Reading a nanobody interface, one round at a time

Target, a Dabb family protein from Emergencia: MLIHYVLFKFKPGTAIDEILHCYQRTYLKMEKLLPEVENISFKENCVNRDSNMDVMITIELKSKKGLNDYLNHPLHLQFISATDDSIQNRISFDHE

Starting nanobody: QVQLQESGGGLVQAGGSLRLSCAASGNIDNIITVGWYRQAPGKERELVASILFTGFPKYADSVKGRFTISRDNAKNTVYLQMNSLKPEDTAVYYCAAPDERYAKGGVYDEGSYAYWGQGTQVTVSS

Co-folded model of the target and the binder:
């Protein structure tokens, strides 16, 4: 099993409620479409600090191959490209 | 398979407005993105706007503030409202969608789009 974390921070002036809703719906759809995905958790940041990101997504994958399937999935590629103007920062972390 | 059909093109004076429609049919449950592209004579096709299945839009810089993309999920139709039209907007406008099995790039990558309409001509006179 591989655990993939991704955190996003959105640019100032972004309609936060709209983009968080878009992100949540998109990750729910990815969970349904990707057999290598065992679980996706979506969590909104709840503490106002400059060092905090806005949202954390945790993706439980059956294997490292599943990470490749996720990263290269058409929904993921289209979604990231379609929302890139709103993203200030993105970081990730993986562990077994 | 997905079929896309554009409508709403025509001739309009500079400063005018048009509304394009892209009706989708077939296996539409897997349409994750719809994009509007345009191609002027002698130029490459370029992305004008895209809309995710969530309703989230993206625009080319050249049309921001003038064009609005939207979707009506009940009608399976994506619209492009084009205001303050300029002669430079003259082009054939195509709607396009990726195939979820085969798309290999983002919304700017024309090669990601498997399904294309036949196009609708927009002509803006000065």
């Amino acid at each position: 099993m591989l655990i993939h974390y991704v955190l996003f921070k959105f640019k100032p002036g972004t309609a936060i409620d709209e983009i968080l809703h878009c992100y949540q719906r998109t990750y729910l759809k990815m969970e349904k479409l990707l057999p290598e995905v065992e679980n996706i958790s979506f969590k909104e940041n709840c503490v106002n600090r400059d060092s905090n990101m806005d949202v954390m997504i945790t993706i439980e994958l059956k294997s490292k191959k599943g990470l490749n399937d996720y990263l290269n999935h058409p929904l993921h590629l289209q979604f990231i490209s379609a929302t890139d103007d709103s993203i200030q920062n993105r970081i990730s972390f993986d562990h077994e | 398979q997905v079929q896309l059909q554009e409508s709403g093109g025509g001739l309009v004076q500079a400063g005018g407005s048009l509304r394009l429609s892209c009706a989708a049919s077939g296996n539409i449950d897997n349409i994750i993105t719809v994009g509007w592209y345009r191609q002027a004579p002698g130029k490459e096709r370029e992305l004008v706007a895209s809309i995710l299945f969530t309703g989230f839009p993206k625009y080319a810089d050249s049309v921001k503030g003038r064009f609005t993309i939207s979707r009506d999920n009940a009608k399976n139709t994506v619209y492009l409202q084009m205001n303050s039209l300029k002669p430079e907007d003259t082009a054939v406008y195509y709607c396009a969608a990726p195939d979820e099995r085969y798309a290999k790039g983002g919304v700017y990558d024309e090669g990601s789009y498997a399904y294309w309409g036949q196009g609708t001509q927009v002509t803006v006179s000065s």

The site is largely helical and spans two stretches of the target, roughly T14 to L33 and H73 to S86. It offers nonpolar side chains such as L75 and F79, polar ones such as T26 and Q78, and the acidic pair D84 and D85. The nanobody meets it with all three binding loops, CDR1, CDR2 and CDR3. Residues are numbered sequentially along each chain, not by an antibody scheme.

Every structure and every effect on binding described here comes from computation, not experiment. Each round changes the incumbent, the best design so far, and is compared with it. Changed residues always belong to the binder, and the residues they touch belong to the target.

1. What follows from F53->L in CDR2 with E100->H in CDR3? F53 rests against the target's T26, K29 and L75, while E100 only grazes L33 and P74. Prediction: the variant is far less likely to bind, by the model, and the starting design stays. No reliable pose emerges. Leucine may cover too little of the surface under the ring, but neither change is tested alone here.

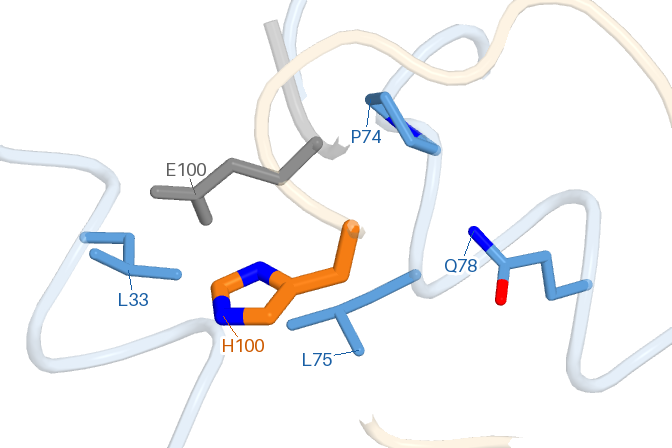
E100->H near target L33, P74, L75 and Q78, with the old side chain gray, the new one orange and target residues blue. Throughout, dashed lines are the polar contacts of just the one model drawn; some don't hold up in repeat predictions, and the text doesn't count them.

2. How does the binder take I32->S in CDR1 and K104->I in CDR3? I32 lies against P74, L75 and Q78 of the target, and K104 brushes L77. Prediction: the pair badly underperforms in silico and is dropped. The model cannot place the binder with confidence. One possible cause is that small, polar serine gives up a nonpolar contact.

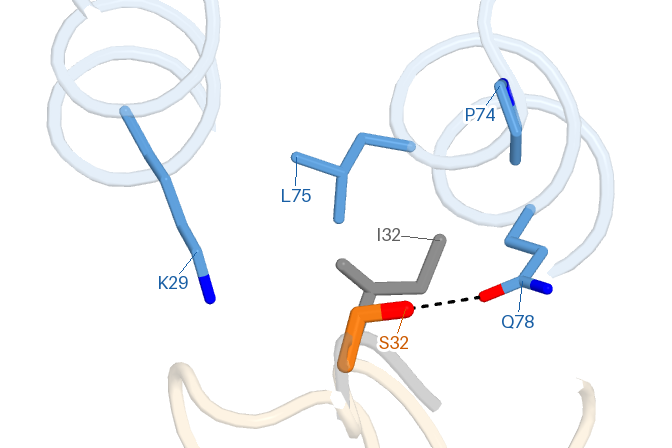
I32->S beside target K29, P74, L75 and Q78.

3. What happens when CDR3 receives P98->T, E100->Y and Y108->D? The old residues make only glancing contact: P98 with target Q78, E100 with L33 and P74, and Y108 with S81. Prediction: this is expected to be a stronger binder, and it becomes the incumbent. T98 nestles against Q78 and hydrogen-bonds to it, which proline's side chain cannot do. Y100 lays its ring on L33, while D108 still only skims S81. Binder L52 also reaches Q78, though K58 loses its salt bridge to target D85 and A103 leaves P74. The firmer contacts plausibly outweigh these losses, but the credit belongs to the set.

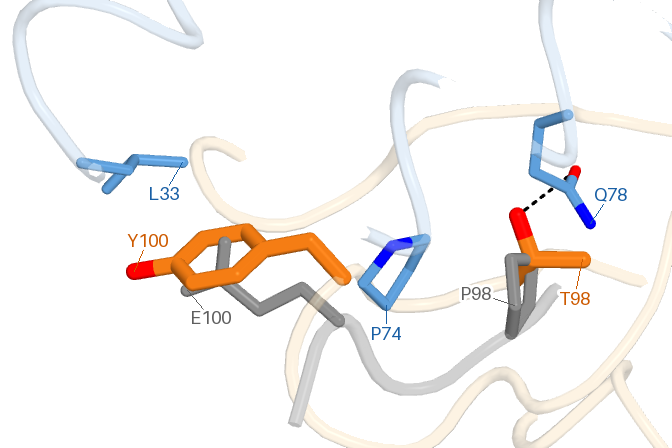
E100->Y and P98->T with target L33, P74 and Q78.

4. Where do L52->W, Y100->N and V107->H lead? In CDR2, L52 touches target Q78, F79 and A82. In CDR3, Y100 covers L33, and V107 sits on Q78, S81 and A82 with a backbone hydrogen bond to S81. Prediction: predicted affinity decreases sharply, so the incumbent stands. With three contacts altered together and no dependable pose, the cause cannot be assigned from this round.

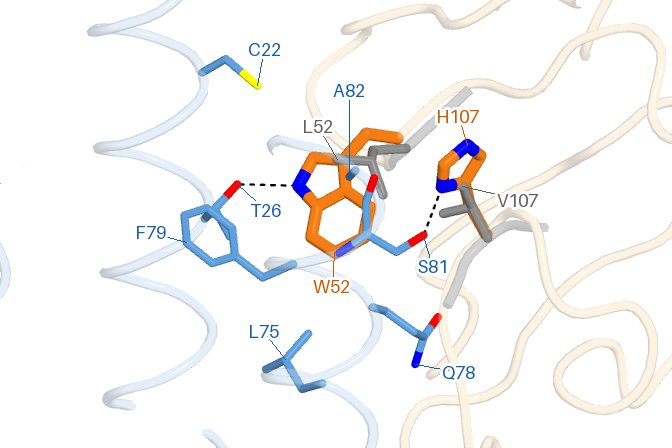
L52->W and V107->H among target residues including T26, Q78, F79, S81 and A82.

5. What comes of P57->T in CDR2 and G106->N in CDR3? P57 has no lasting contact with the target, while the backbone of G106 hydrogen-bonds to target Q78. Prediction: the pair is predicted to weaken binding greatly and is set aside. No convincing complex forms. Proline restricts a backbone and glycine permits unusual turns, so either replacement might reshape its loop.

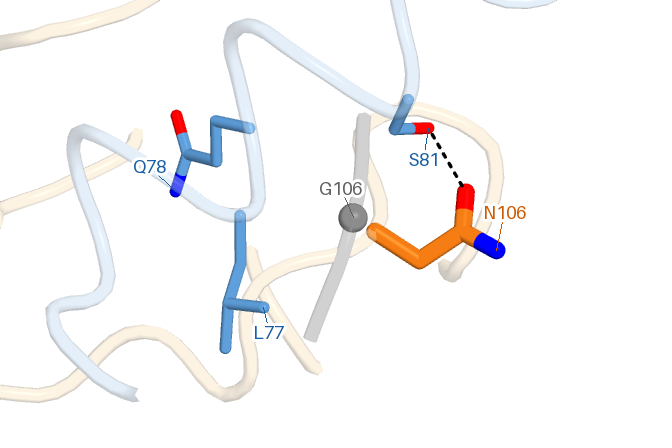
G106->N near target L77, Q78 and S81.

6. What does L52->W do on its own? The leucine contacts target Q78, F79 and A82. Prediction: the variant outperforms the incumbent in silico and replaces it. W52 keeps those partners, adds C22, T26 and L75, and hydrogen-bonds to T26. The broad indole, with its NH donor, seems well suited to bridging the two helical stretches. Around it, binder Y100 gains L75, A103 gains Q78, and D108 comes near the like-charged target D84. Binder I32 leaves P74, F53 leaves L75, and T33 loses a hydrogen bond to Q78. Round 4's setback therefore probably involves Y100->N, V107->H or both.

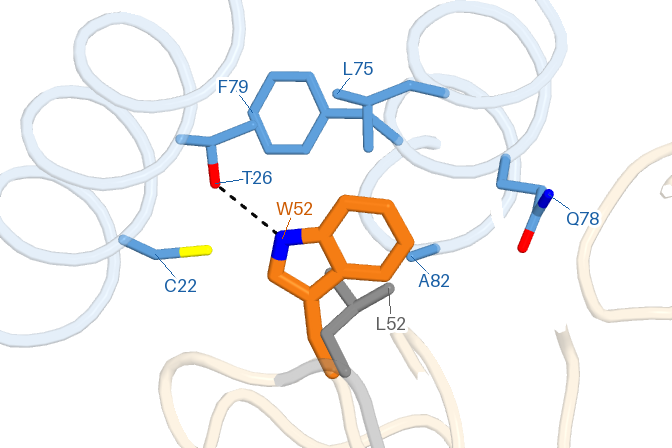
L52->W with target C22, T26, L75, Q78, F79 and A82.

7. How do F53->Y and T54->H fare in CDR2? F53 leans on target T26 and K29, and T54 on C22. Prediction: a much weaker binder is expected, and the incumbent remains. Y53 shifts to C22 and R25 and hydrogen-bonds to T26, while H54 only grazes E18 and C22. Binder W52 picks up T83 but loses L75 and all contact with T26, including its hydrogen bond. Binder T33 regains its bond to Q78, and Y100 reaches K29. These gains apparently cannot repay displacing the tryptophan.

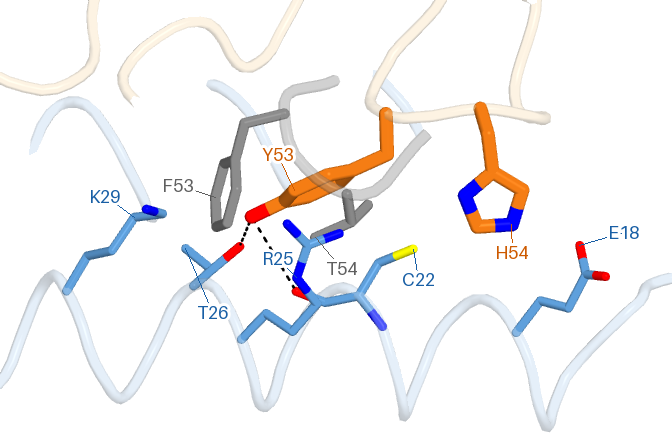
F53->Y and T54->H facing target E18, C22, R25, T26 and K29.

8. What is the effect of G105->L and V107->R in CDR3? G105 lightly touches target L77 and Q78, and V107 lies on Q78, S81 and A82, its backbone bonded to S81. Prediction: binding is far less likely, by the model, and neither change is kept. The pose is uncertain. Both new side chains are larger and might crowd a loop that runs close to the helix.

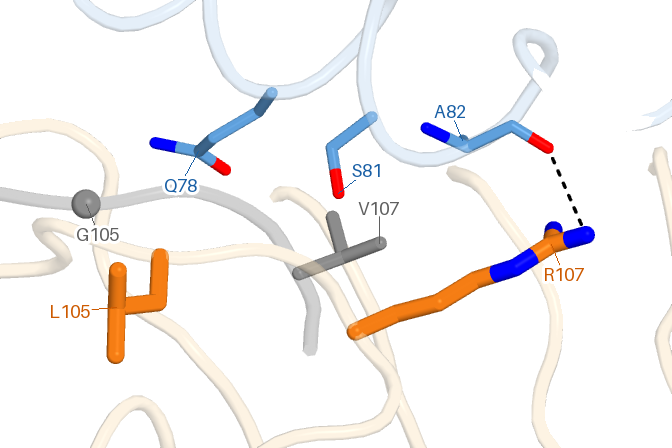
V107->R and G105->L near target Q78, S81 and A82.

9. What about T98->A, Y100->F and V107->F, all in CDR3? T98 hydrogen-bonds to target Q78, Y100 covers L33 and L75, and V107 holds its place on Q78, S81 and A82. Prediction: the trio underperforms by a wide margin in silico and is discarded. There is no trustworthy structure to inspect. Alanine cannot make threonine's side-chain hydrogen bond, and a ring may be too bulky at 107, but these remain suspicions.

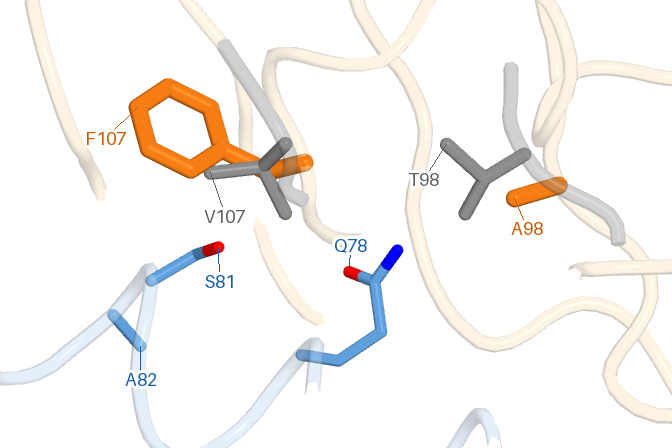
V107->F and T98->A beside target Q78, S81 and A82.

10. How do three conservative changes, I32->L, F53->L and K58->R, play out? I32 now touches target K29 and L75, and F53 touches T26 and K29. K58, in CDR2, contacts A82, hydrogen-bonds to the backbone of S81 and forms a salt bridge with D84. Prediction: predicted affinity falls steeply, leaving the incumbent in place. The binder finds no settled position. F53->L recurs from round 1, suggesting that the ring matters without proving it.

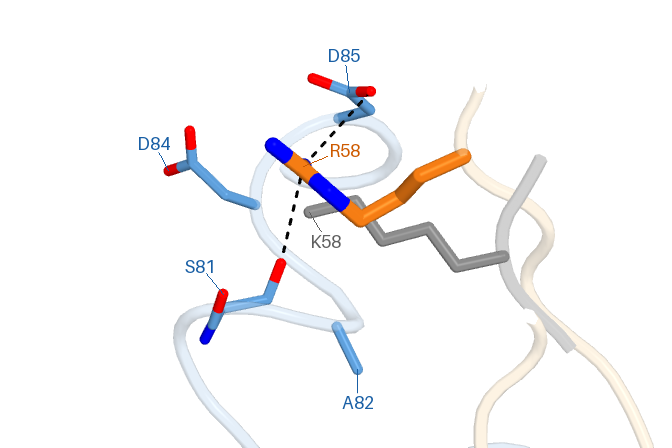
K58->R near target S81, A82, D84 and D85.

11. What if K58->R comes with R101->S and A103->D in CDR3? K58 pairs with target D84, R101 skims P74, and A103 rests on Q78. Prediction: this set is predicted to weaken binding severely and is not carried forward. The model offers no credible pose. Arginine keeps the charge but may fit differently from lysine; equally, aspartate may be poorly tolerated against Q78.

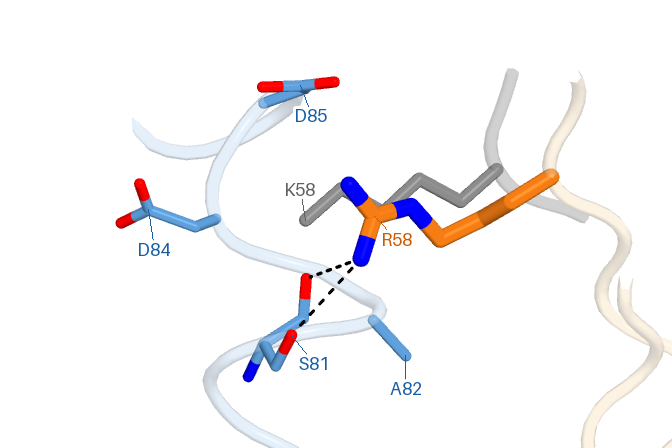
K58->R with target S81, A82, D84 and D85.

12. What results from W52->N and G106->M? W52 spans target C22, T26, L75, Q78, F79 and A82, whereas G106 now just brushes L77, Q78 and S81. Prediction: the variant is expected to be a far weaker binder, and the incumbent holds. Its placement is unresolved. Asparagine can donate a hydrogen bond but probably cannot replace the indole's nonpolar surface, and the lost glycine may contribute.

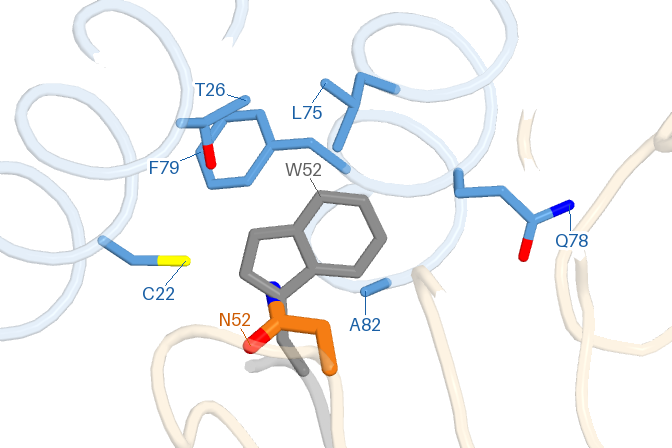
W52->N among target C22, T26, L75, Q78, F79 and A82.

13. How does the design respond to T54->L, F56->S and G106->L? T54 touches target C22, its CDR2 neighbour F56 covers E18, I19, C22 and T83, and G106 makes only faint contact. Prediction: it falls far behind the incumbent in silico and is dropped. No firm pose is found. Serine would presumably uncover the patch around I19, although the two leucines could also be responsible.

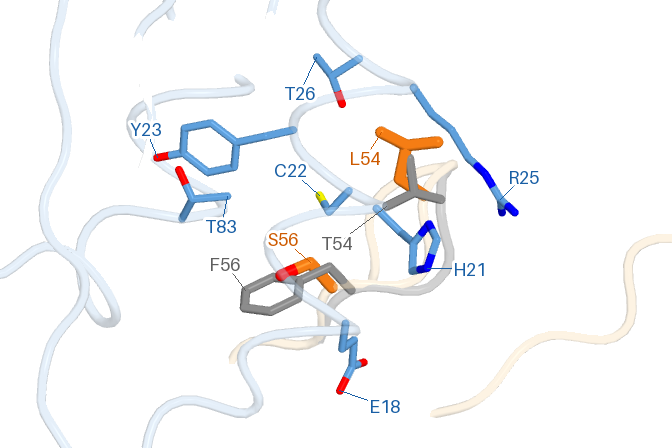
F56->S and T54->L, with the variant laid onto the earlier design's pose, near target E18, C22, R25 and T83.

14. What does Y100->H do alone? The tyrosine lies against target L33 and L75. Prediction: predicted affinity is about unchanged, so the incumbent keeps Y100. H100 touches the same two leucines, suggesting that a smaller ring serves here and the hydroxyl is dispensable. This also turns suspicion in round 1 toward F53->L, though the surrounding design differs.

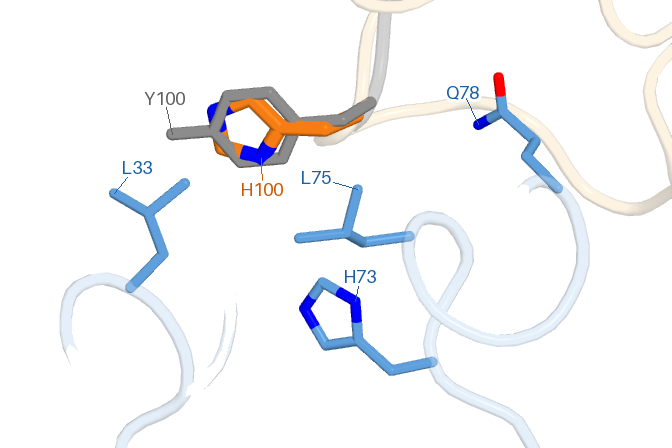
Y100->H with target L33, H73, L75 and Q78.

15. And K58->P alone? The lysine touches target A82, bonds to the backbone of S81 and pairs with D84. Prediction: the change makes binding much less likely, by the model, and K58 stays. No well-defined complex remains. Proline lacks the charge and reach for those bonds and also constrains the backbone, so either lost contacts or a distorted loop could explain this.

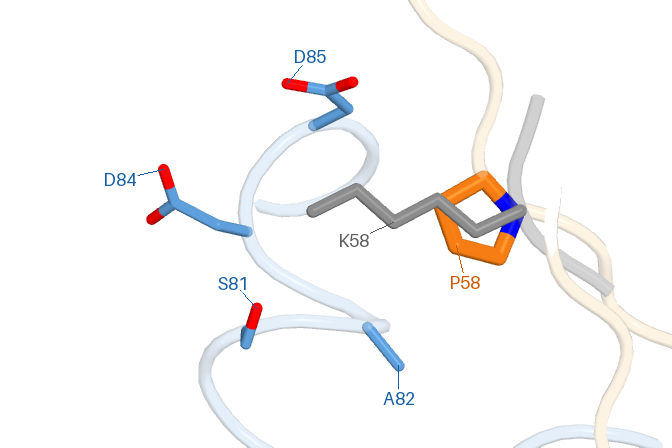
K58->P near target S81, A82, D84 and D85.

16. What do W52->L, T54->A and Y100->W produce? W52 bridges the two helical stretches of the target, T54 meets C22, and Y100 covers L33 and L75. Prediction: a far weaker binder is expected, and all three changes are discarded. The pose cannot be trusted. Returning to leucine presumably surrenders the gain of round 6, but earlier designs dock with L52, so the other changes probably contribute.

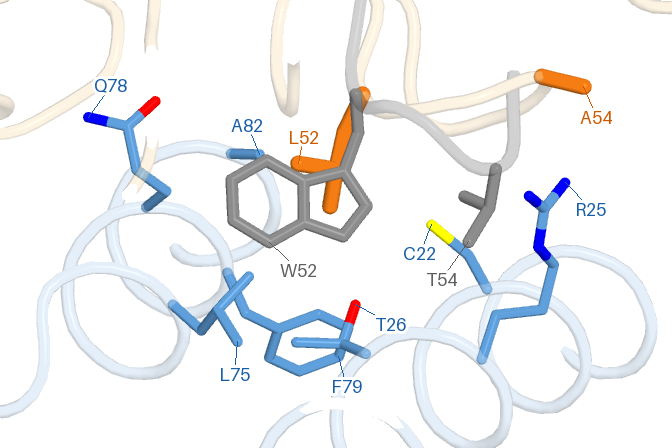
W52->L and T54->A near target residues including C22, R25, T26 and F79.

17. What happens with I32->M and F56->W? I32 contacts target K29 and L75, and F56 lies over E18, I19, C22 and T83. Prediction: the pair is predicted to strengthen binding and becomes the incumbent. Both new residues keep the same partners. Binder T54 regains a backbone hydrogen bond to target R25, while A103 leaves Q78. Flexible methionine and a wider ring may fit more snugly, but the contacts do not show which change matters.

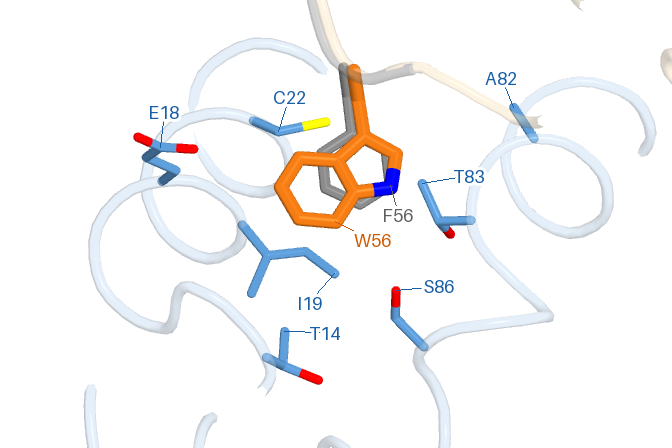
F56->W with target residues including E18, I19, C22 and T83.

18. How do W52->I, T54->W and T98->S turn out? W52 hydrogen-bonds to target T26 and touches L75, Q78, F79 and A82. T54 meets C22 and R25, and T98 both touches and bonds to Q78. Prediction: predicted affinity decreases greatly, and the incumbent stays. I52 retains only F79 and A82, W54 spreads over C22, R25, T26 and F79, and S98 keeps just the hydrogen bond. Binder M32 trades K29 for Q78 and F79, T33 bonds to Q78, and F53 leaves T26. A tryptophan at 54 seems unable to stand in for one at 52.

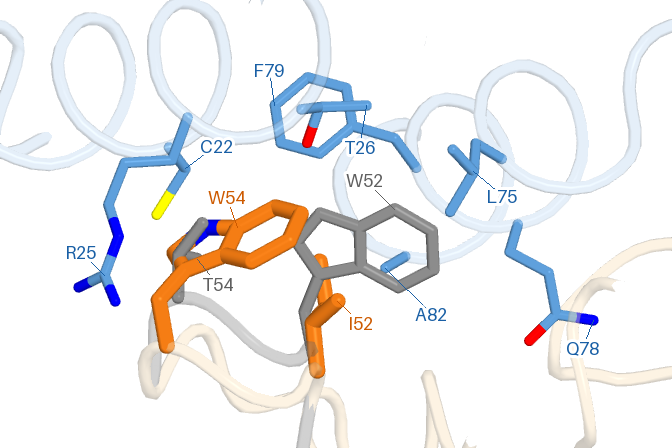
W52->I and T54->W among target C22, R25, T26, L75, Q78, F79 and A82.

The best design overall comes from round 17 and carries I32->M, L52->W, F56->W, P98->T, E100->Y and Y108->D. It far outperforms the start in silico, with a confidently modelled interface.

Final nanobody: QVQLQESGGGLVQAGGSLRLSCAASGNIDNIMTVGWYRQAPGKERELVASIWFTGWPKYADSVKGRFTISRDNAKNTVYLQMNSLKPEDTAVYYCAATDYRYAKGGVDDEGSYAYWGQGTQVTVSS

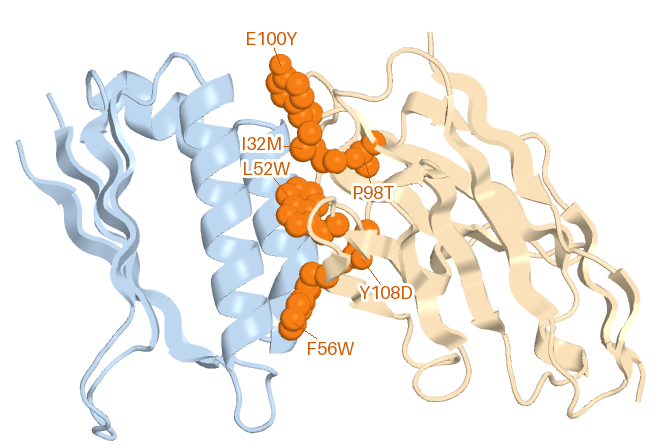
The final complex, with the target pale blue, the binder pale orange and side chains that differ from the start as orange spheres.

For this target, the predictions favor a CDR2 rich in rings. The clearest case is tryptophan at binder position 52, spanning target T26, L75, Q78, F79 and A82 and hydrogen-bonding to T26. Beside it they favor phenylalanine at 53 against T26 and K29, compact threonine at 54 by C22 and R25, a large aromatic at 56 over I19 and T83, and lysine at 58 reaching D84. In CDR1, a nonpolar residue at 32 covers L75.

In CDR3, they favor threonine at 98 bonding to target Q78, tyrosine or histidine at 100 against L33 and L75, and valine at 107 close to S81 and A82. Binder D108 sits near the like-charged target D84 and has no demonstrated benefit of its own.

The predictions argue against shrinking the rings at 52, 53 and 56, adding bulk at 54 or 107, replacing the glycines at 105 and 106, and putting proline at 58. Apart from the proline and the preference for tryptophan over leucine at 52, these cautions rest on changes made in groups and remain provisional.